# Mutations at the interface between a nanobody and a DUF2795 domain

The surface this nanobody covers combines helices, where acidic side chains lie among leucines, with a loop at the C-terminal end of the target chain. The target is a DUF2795 domain-containing protein from a Chloroflexota bacterium, and the sequence used may represent one domain of it.

Target sequence: MLPRAEPKDWEEILELLEFPASLSEIMKRARDIGGIDHEVHEIIGRLPRDRYDSLEDFLKDIRKTYLADGIAPDKFPV

Starting nanobody (VHH): QVQLQESGGGLVQPGGSLRLSCAASGTIDSLRSAGWYRQAPGKERELVASIIGRRLITYAESVEGRFTISRDNVKNTLYLQMNSLKPEDTAMYYCRDVRTNSWGQGTQVTVSS

Predicted structure:
């Protein structure tokens, strides 16, 4: 199984977010930027925590979500 | 396409150190998002450390505090400083360019008494 989002789609949003932040703030920021990939929005909306203290923690949960979706680690777009 | 060449592997005693290098040839954006992976015989390839974009760094829990990833954007080179090496770190180590999903040929690290 392969992700549909490309690495640059994730880089775009990850470089613009500021932490700490609530998931609601992150989702609003992603919508306000515009042009963010659909899979990026979908993954973010399914993350398990309501608040992230760091970009590192956010990325780790993104990877866990991809893993749960059946994406092998050597295929992660992040 | 990006071509990647790892170097710096070798045989070292437990507690020793090695520094791996991965030189990228190709585009200006080579190794923008990049990582080190490793694969021991009979095991799946696993992520060791990554840099995503300018400065988002992550480590596998098994190497955190012992390994340090870094990147020289002028030389288009990715590094992995490996300290306090353990026998379980024995593996073939691969460099990956995330954007192109390009892989190097690997460099062997063997930690043995």
């Amino acid at each position: 199984m392969l992700p549909r989002a490309e690495p640059k789609d994730w880089e775009e949003i990850l470089e613009l977010l500021e932490f700490p932040a609530s998931l609601s703030e992150i989702m609003k920021r992603a919508r306000d930027i515009g042009g963010i990939d659909h899979e990026v929005h979908e993954i973010i909306g399914r993350l398990p925590r309501d608040r992230y203290d760091s970009l590192e923690d956010f990325l780790k949960d993104i990877r866990k979500t991809y893993l749960a979706d059946g994406i092998a680690p050597d295929k992660f777009p992040v | 396409q990006v071509q990647l060449q790892e170097s710096g592997g070798g045989l070292v005693q437990p507690g020793g150190s090695l520094r791996l290098s991965c030189a990228a040839s190709g585009t200006i954006d080579s190794l923008r998002s990049a990582g080190w992976y490793r694969q021991a015989p009979g095991k799946e390839r696993e992520l060791v450390a990554s840099i995503i974009g300018r400065r988002l760094i992550t480590y596998a829990e098994s190497v955190e505090g012992r390994f340090t990833i870094s990147r020289d954007n002028v030389k288009n080179t990715l590094y992995l400083q490996m300290n306090s090496l353990k026998p379980e770190d024995t593996a073939m180590y691969y460099c990956r360019d995330v954007r192109t999903n390009s892989w190097g040929q690997g460099t062997q690290v063997t930690v043995s008494s």

All structures and binding outcomes here are computed predictions, with no experimental measurements behind them. Residues are numbered sequentially along each chain, not by an antibody scheme. Every mutation is in the binder, and each variant is compared with its parent, the best design up to that point.

## 1. p.Ser33Thr and p.Thr58Ala

Together, p.Ser33Thr in CDR1 and p.Thr58Ala in CDR2 are predicted to be favorable for binding. Thr33 adds a methyl group while keeping serine's hydrogen bond to target Glu11. Ala58 still rests against target Glu56 but gives up packing with target Leu59 and a hydrogen bond to target Arg63.

Binder Ser50 also loses its hydrogen bond to that arginine, binder Ile52 exchanges target Val78 for Leu14, and binder Leu56 reaches target Glu15. The new packing may outweigh the lost bonds, but neither mutation can be credited alone. Both are carried forward.

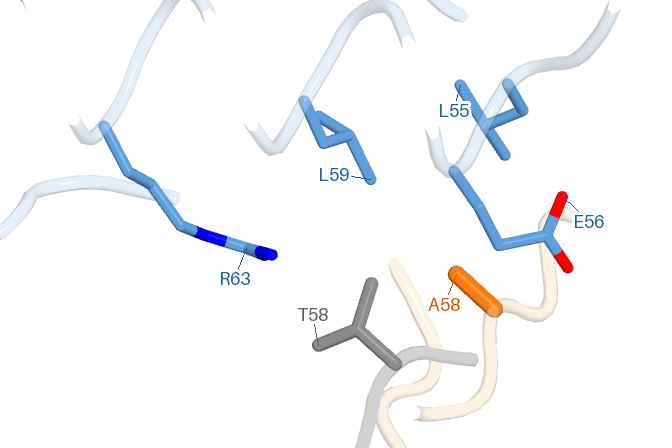
The p.Thr58Ala site with target Leu55, Glu56, Leu59 and Arg63, showing the old side chain in gray, the new one in orange and target residues in blue. Each close-up shows one of several predicted models, with close polar atoms joined by dashes; some don't hold up in repeat predictions, and the text doesn't count them.

## 2. p.Val98Phe

Built from the new parent, the p.Val98Phe variant is the stronger predicted binder. In CDR3, valine contacts target Pro7 and Pro77; phenylalanine keeps both and extends to target Val78, probably covering this nonpolar patch more fully.

Binder Arg32 gains a salt bridge to target Glu11 and binder Thr33 gains packing with target Pro7, while binder Arg99 loses both interactions. A backbone hydrogen bond from binder Arg54 to target Glu15 also disappears. Phe98 is retained.

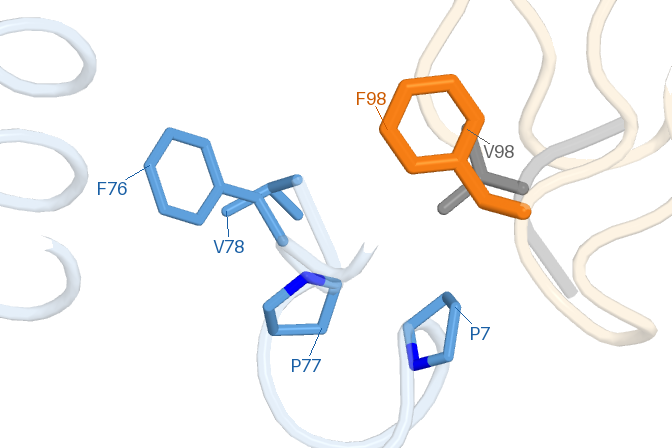
The p.Val98Phe site with target Pro7, Phe76, Pro77 and Val78.

## 3. p.Leu56Met

The p.Leu56Met variant is expected to bind much less strongly. Leucine in CDR2 lies against target Leu14, Glu15 and Leu55, whereas methionine keeps only the last. A restored salt bridge between binder Arg99 and target Glu11 does not compensate. Both side chains are hydrophobic, so leucine's compact, branched shape seems to matter. The parent is kept.

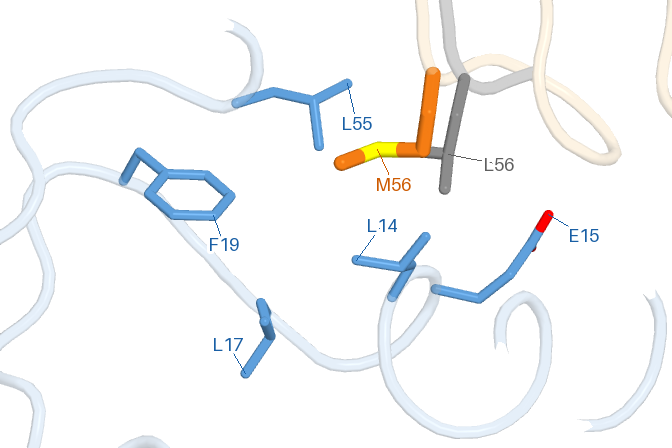
The p.Leu56Met site with target Leu14, Glu15, Leu17, Phe19 and Leu55.

## 4. p.Asn101Asp

When p.Asn101Asp enters CDR3, predicted affinity falls sharply. Asparagine only grazes target Asp74 and Lys75, and the variant cannot be placed reliably on the target. A negative charge near target Asp74 could be repulsive, although such light contacts do not explain the size of the loss. Asn101 stays.

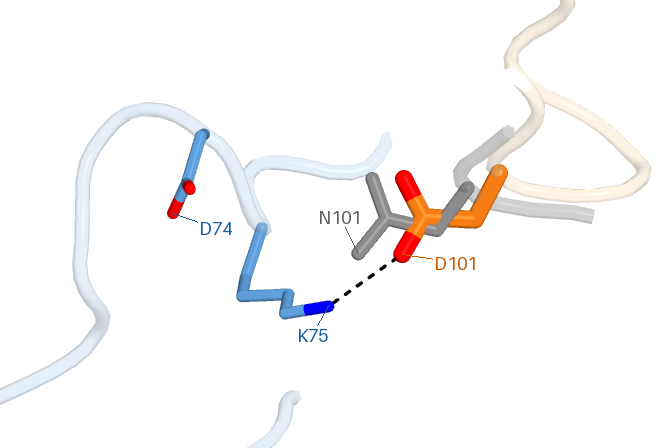
The p.Asn101Asp site with target Asp74 and Lys75.

## 5. p.Arg99Ala

Modelled binding moves upward after p.Arg99Ala. This CDR3 position only brushes target Pro7 with either side chain, and the one gain is renewed packing of binder Ala58 against target Glu56. Arg99 has no salt bridge in the parent, so removing a long, flexible side chain may cost little, but the contacts do not clearly explain the benefit. This variant becomes the parent.

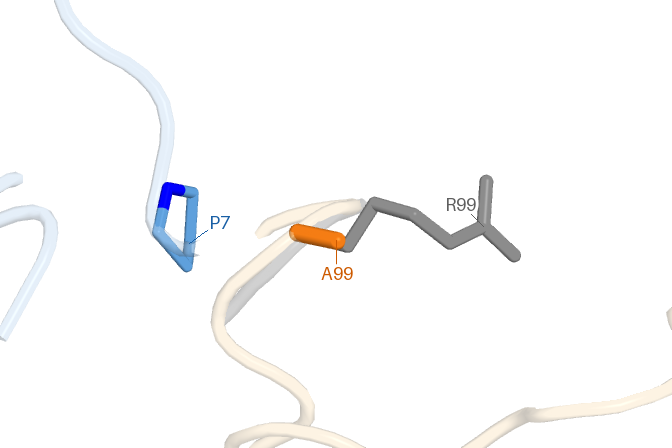
The p.Arg99Ala site with target Pro7.

## 6. p.Leu56Tyr

The p.Leu56Tyr mutation is predicted to be highly unfavorable for binding. The parent's leucine fits against target Leu14, Glu15 and Leu55, but no dependable complex emerges with tyrosine. Its rigid, hydroxyl-bearing ring may be too large here. Taken with the methionine result, this suggests a site selective for shape, and leucine remains.

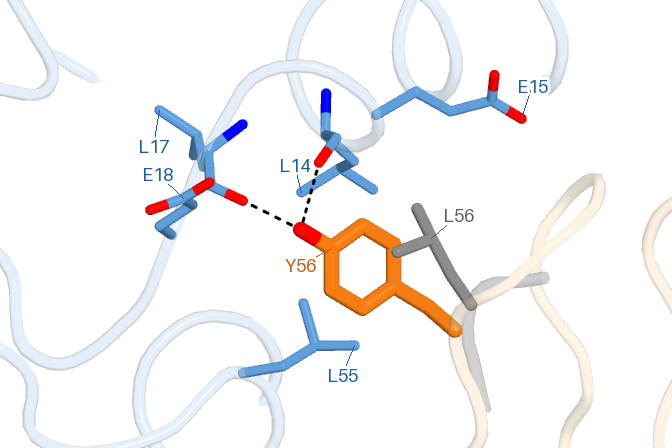
The p.Leu56Tyr site with target Leu14, Glu15, Leu17, Glu18 and Leu55.

## 7. p.Phe98Trp

Compared with its parent, the p.Phe98Trp variant is by far the weaker predicted binder. Phenylalanine spans target Pro7, Pro77 and Val78, while tryptophan leaves the binder's placement uncertain. The patch that accommodates the step up from valine may have no room for a fused double ring. Phe98 is kept.

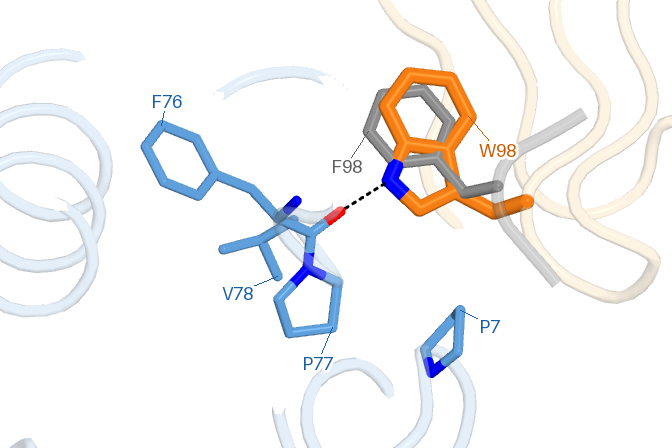
The p.Phe98Trp site with target Pro7, Phe76, Pro77 and Val78.

## 8. p.Arg96Glu and p.Phe98Tyr

The variant combining p.Arg96Glu and p.Phe98Tyr in CDR3 is expected to bind far less strongly, and its bound arrangement is unresolved. In the parent, Arg96 donates hydrogen bonds to the backbone of target Asp74 and Phe76. Glutamate cannot do this and would bring like charge near that aspartate. Tyrosine would add a polar hydroxyl by target Pro7, Pro77 and Val78. Either change could be responsible, and neither is adopted.

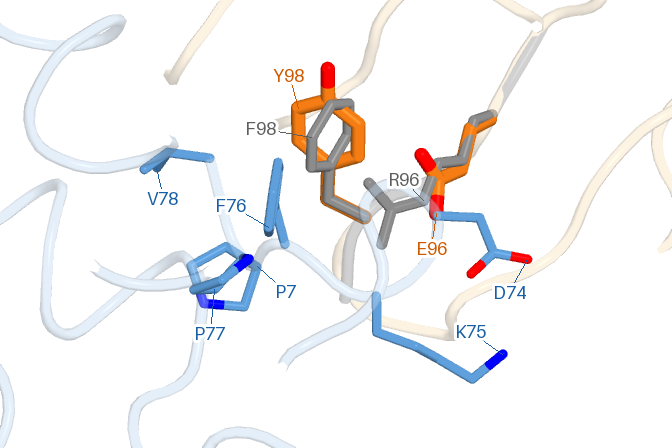
The p.Arg96Glu and p.Phe98Tyr variant laid onto the parent's pose, with target Pro7, Asp74, Lys75, Phe76, Pro77 and Val78.

## 9. p.Asn101Ile

With p.Asn101Ile in the binder, computed affinity drops steeply. A branched hydrocarbon replaces the amide that skirts target Asp74 and Lys75, and no reliable binding geometry results. Since aspartate also fares poorly, the position may prefer a polar side chain without negative charge, or it may help shape CDR3. The parent is unchanged.

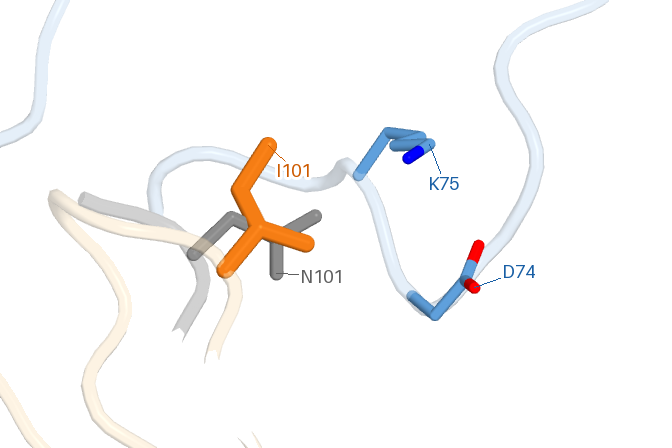
The p.Asn101Ile site with target Asp74 and Lys75.

## 10. p.Ile57Leu

After p.Ile57Leu, modelled binding moves neither up nor down appreciably. Both isomers make only glancing contact with target Leu55, so this CDR2 side chain probably contributes little directly. Binder Ile52 loses its packing with target Val78 at no evident cost. The mutation is not carried forward.

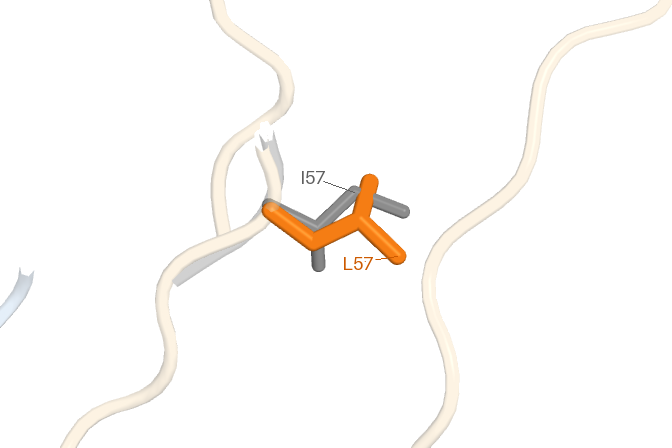
The p.Ile57Leu site, with no target residue near enough to be drawn.

## 11. p.Arg32Asp and p.Arg96Val

The pairing of p.Arg32Asp and p.Arg96Val is predicted to be very unfavorable for binding and yields no trustworthy complex. Aspartate reverses the CDR1 charge that pairs with target Glu11, and the valine side chain cannot replace arginine's hydrogen bonds to the backbone of target Asp74 and Phe76. Both losses plausibly matter, but their shares cannot be separated. Both arginines stay.

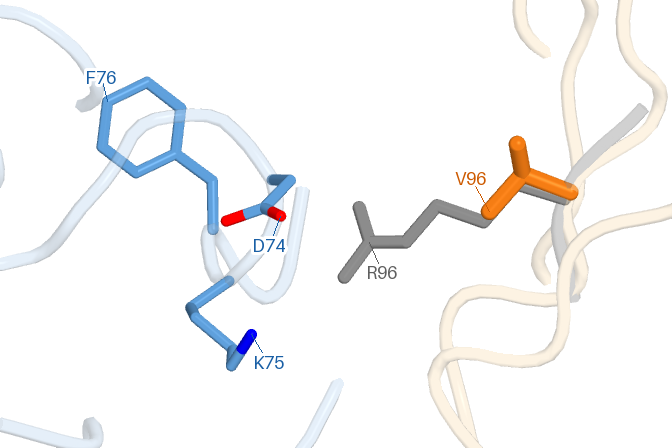
The p.Arg96Val site, with the variant laid onto the parent's pose beside target Asp74, Lys75 and Phe76.

## 12. p.Phe98Val

Made from the current parent, the p.Phe98Val reversion is the weaker predicted binder. Valine holds target Pro7 and Pro77 but falls short of target Val78, and no other contact changes. This supports the inference that reaching that residue is part of phenylalanine's advantage. Phe98 remains.

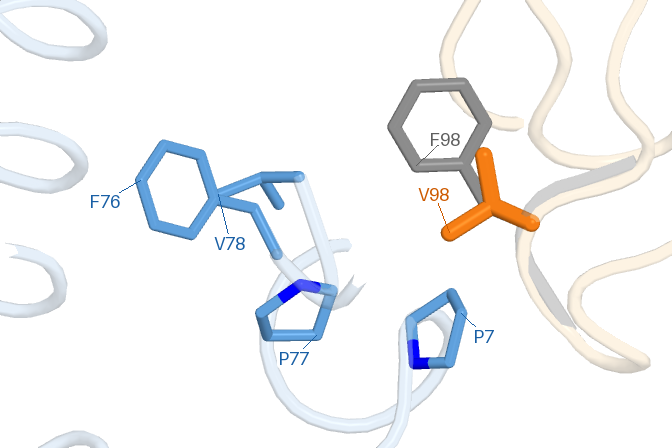
The p.Phe98Val site with target Pro7, Phe76, Pro77 and Val78.

## 13. p.Arg32Lys and p.Arg54Gln

The variant with p.Arg32Lys and p.Arg54Gln is expected to bind less strongly. Lys32 preserves the positive charge, yet the salt bridge to target Glu11 fades to a marginal contact, perhaps because lysine lacks arginine's reach. In CDR2, Arg54 lightly touches target Glu11 and Glu15, whereas glutamine has no persistent partner.

Binder Thr33 gains a hydrogen bond to target Glu11, and binder Ile52 parts from target Val78. The decline cannot be assigned to one mutation, and both are dropped.

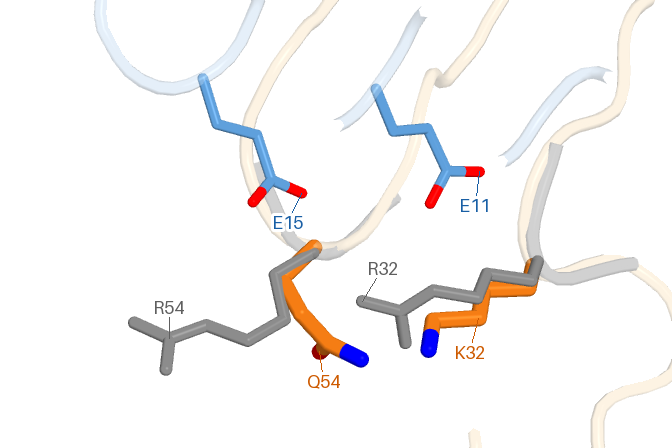
The p.Arg32Lys and p.Arg54Gln sites with target Glu11 and Glu15.

## 14. p.Phe98Leu

When p.Phe98Leu is introduced, predicted affinity roughly holds. Leucine keeps target Pro77 and Val78 but loses target Pro7, while binder Ile52 loses target Val78. An aromatic ring therefore appears dispensable if a moderately sized hydrophobic side chain reaches the end of the target loop. With no clear gain, the parent stands.

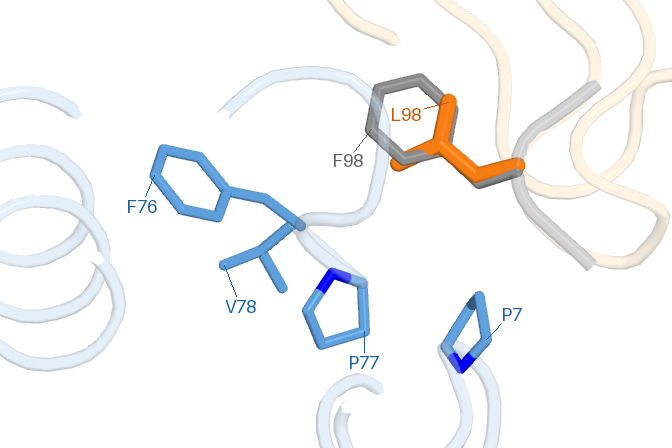
The p.Phe98Leu site with target Pro7, Phe76, Pro77 and Val78.

## 15. p.Ile52Tyr

Modelled binding stays about level after p.Ile52Tyr. This CDR2 isoleucine contacts target Glu11, Leu14, Leu59 and Val78. Tyrosine keeps all but the first and adds a hydrogen bond to target Arg63, while packing with target Leu55 passes from binder Leu56 to binder Ala58. Gains and losses appear to cancel, and Ile52 is retained.

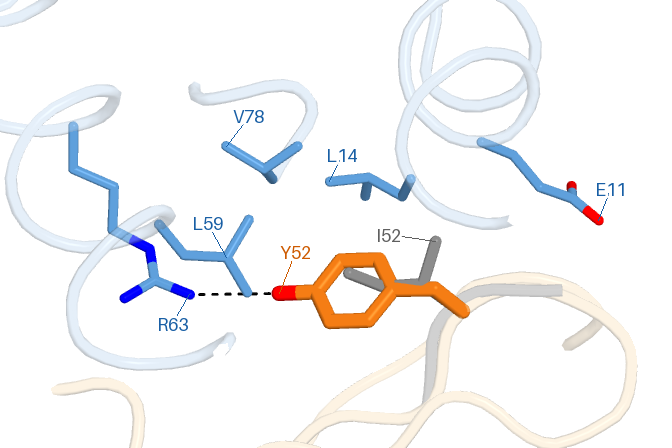
The p.Ile52Tyr site with target Glu11, Leu14, Leu59, Arg63 and Val78.

## 16. p.Ile52Leu

The p.Ile52Leu mutation is computed to be strongly unfavorable for binding. Leucine keeps target Leu59 but loses target Glu11, Leu14 and Val78. Because the larger tyrosine is tolerated, coverage of this surface probably matters more than volume, and moving a branch point seems enough to spoil it. The parent is kept.

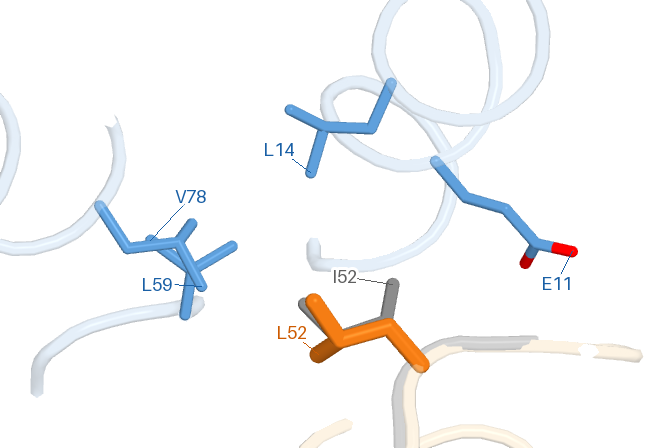
The p.Ile52Leu site with target Glu11, Leu14, Leu59 and Val78.

## 17. p.Gly53Leu

Set against its parent, the p.Gly53Leu variant is a much weaker predicted binder. Glycine in CDR2 scarcely meets target Glu11 and Glu15, while leucine presses against both. Binder Thr33 gains a hydrogen bond to target Glu11, binder Tyr37 gains one to the backbone of target Pro73, and binder Glu61 forms a salt bridge with target Lys60.

However, binder Thr33 loses its packing with target Pro7, as does binder Ile52 with target Glu11 and Val78. The added bulk may shift the binder or shield the carboxylates from water, outweighing the new contacts. Gly53 stays.

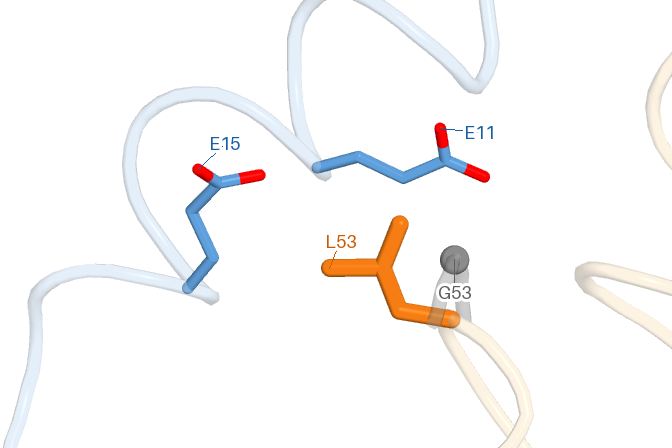
The p.Gly53Leu site with target Glu11 and Glu15.

## 18. p.Thr33Ala and p.Arg55Tyr

The variant carrying p.Thr33Ala and p.Arg55Tyr is expected to bind far more weakly and has no well-defined position on the target. In the parent, Thr33 sits against target Pro7, and Arg55 in CDR2 hydrogen-bonds to the backbone of target Glu15. Alanine offers less packing surface and tyrosine may not reproduce that bond, but neither effect is isolated. Both mutations are discarded.

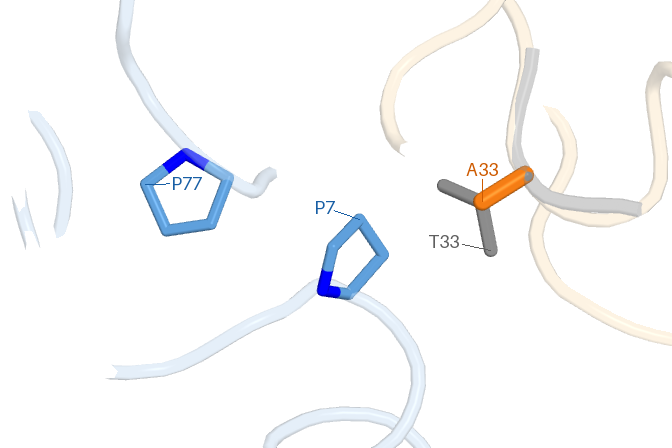
The p.Thr33Ala site with target Pro7 and Pro77.

## 19. p.Asn101His

With p.Asn101His in place, predicted affinity is essentially unchanged. Histidine settles against target Lys75, where asparagine only skims it and target Asp74, and binder Ala99 gains packing with target Pro7. Being polar and mostly uncharged, histidine may preserve what aspartate and isoleucine do not. The mutation is not adopted.

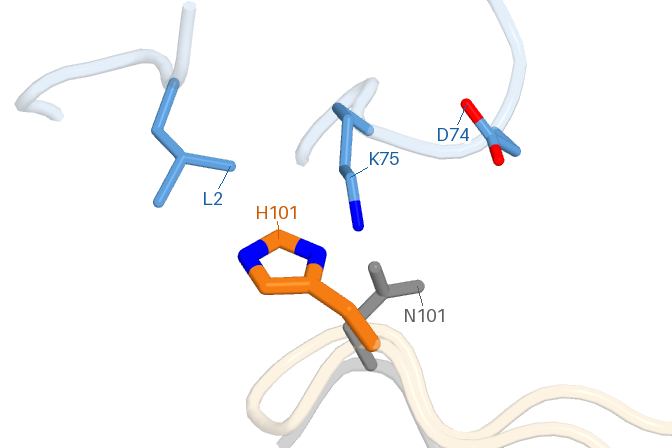
The p.Asn101His site with target Leu2, Asp74 and Lys75.

## The best design and what the target favors

The best design overall is variant 5, which carries p.Ser33Thr, p.Thr58Ala, p.Val98Phe and p.Arg99Ala. Its predicted binding is far better than that of the starting nanobody, and its interface is modelled with moderate confidence.

Final sequence: QVQLQESGGGLVQPGGSLRLSCAASGTIDSLRTAGWYRQAPGKERELVASIIGRRLIAYAESVEGRFTISRDNVKNTLYLQMNSLKPEDTAMYYCRDFATNSWGQGTQVTVSS

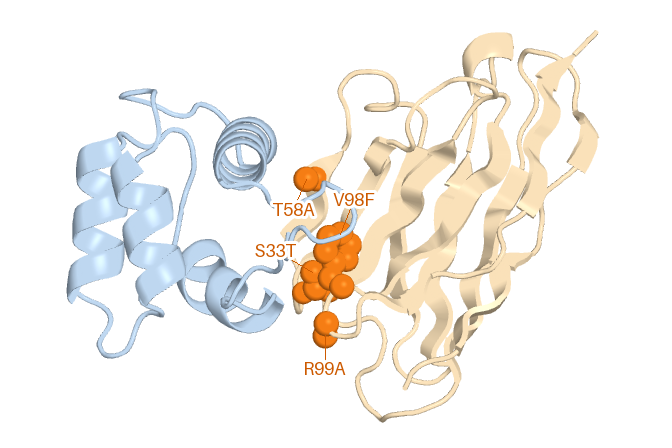
The whole final complex, with the target in pale blue, the binder in pale orange and side chains that differ from the start as orange spheres.

The predictions favor closely fitted hydrophobic side chains at binder positions 52, 56 and 98. Position 52 takes isoleucine or tyrosine to span target Leu14, Leu59 and Val78. Position 56 favors leucine against target Leu14, Glu15 and Leu55. Position 98 takes phenylalanine or leucine to cover target Pro77 and Val78, with valine apparently too short and tryptophan too large.

Around this core, the favored design pairs binder Arg32 with target Glu11, binder Arg55 with the backbone of target Glu15, and binder Arg96 with the backbone of target Asp74 and Phe76. These arginines are replaced only in double mutants, so their individual importance is uncertain. Binder Thr33, Ala58 and framework Trp103 add packing against target Pro7, Glu56 and Asp74, respectively. At the binder's lightly contacting positions, the predictions favor glycine at 53, alanine over arginine at 99, and asparagine or histidine at 101.

The predictions argue against adding bulk at binder position 53, placing acidic residues near target Glu11 or Asp74, and putting isoleucine at binder position 101. They also disfavor the seemingly conservative p.Ile52Leu and p.Leu56Met, which suggests that this surface needs a matching shape as well as hydrophobicity.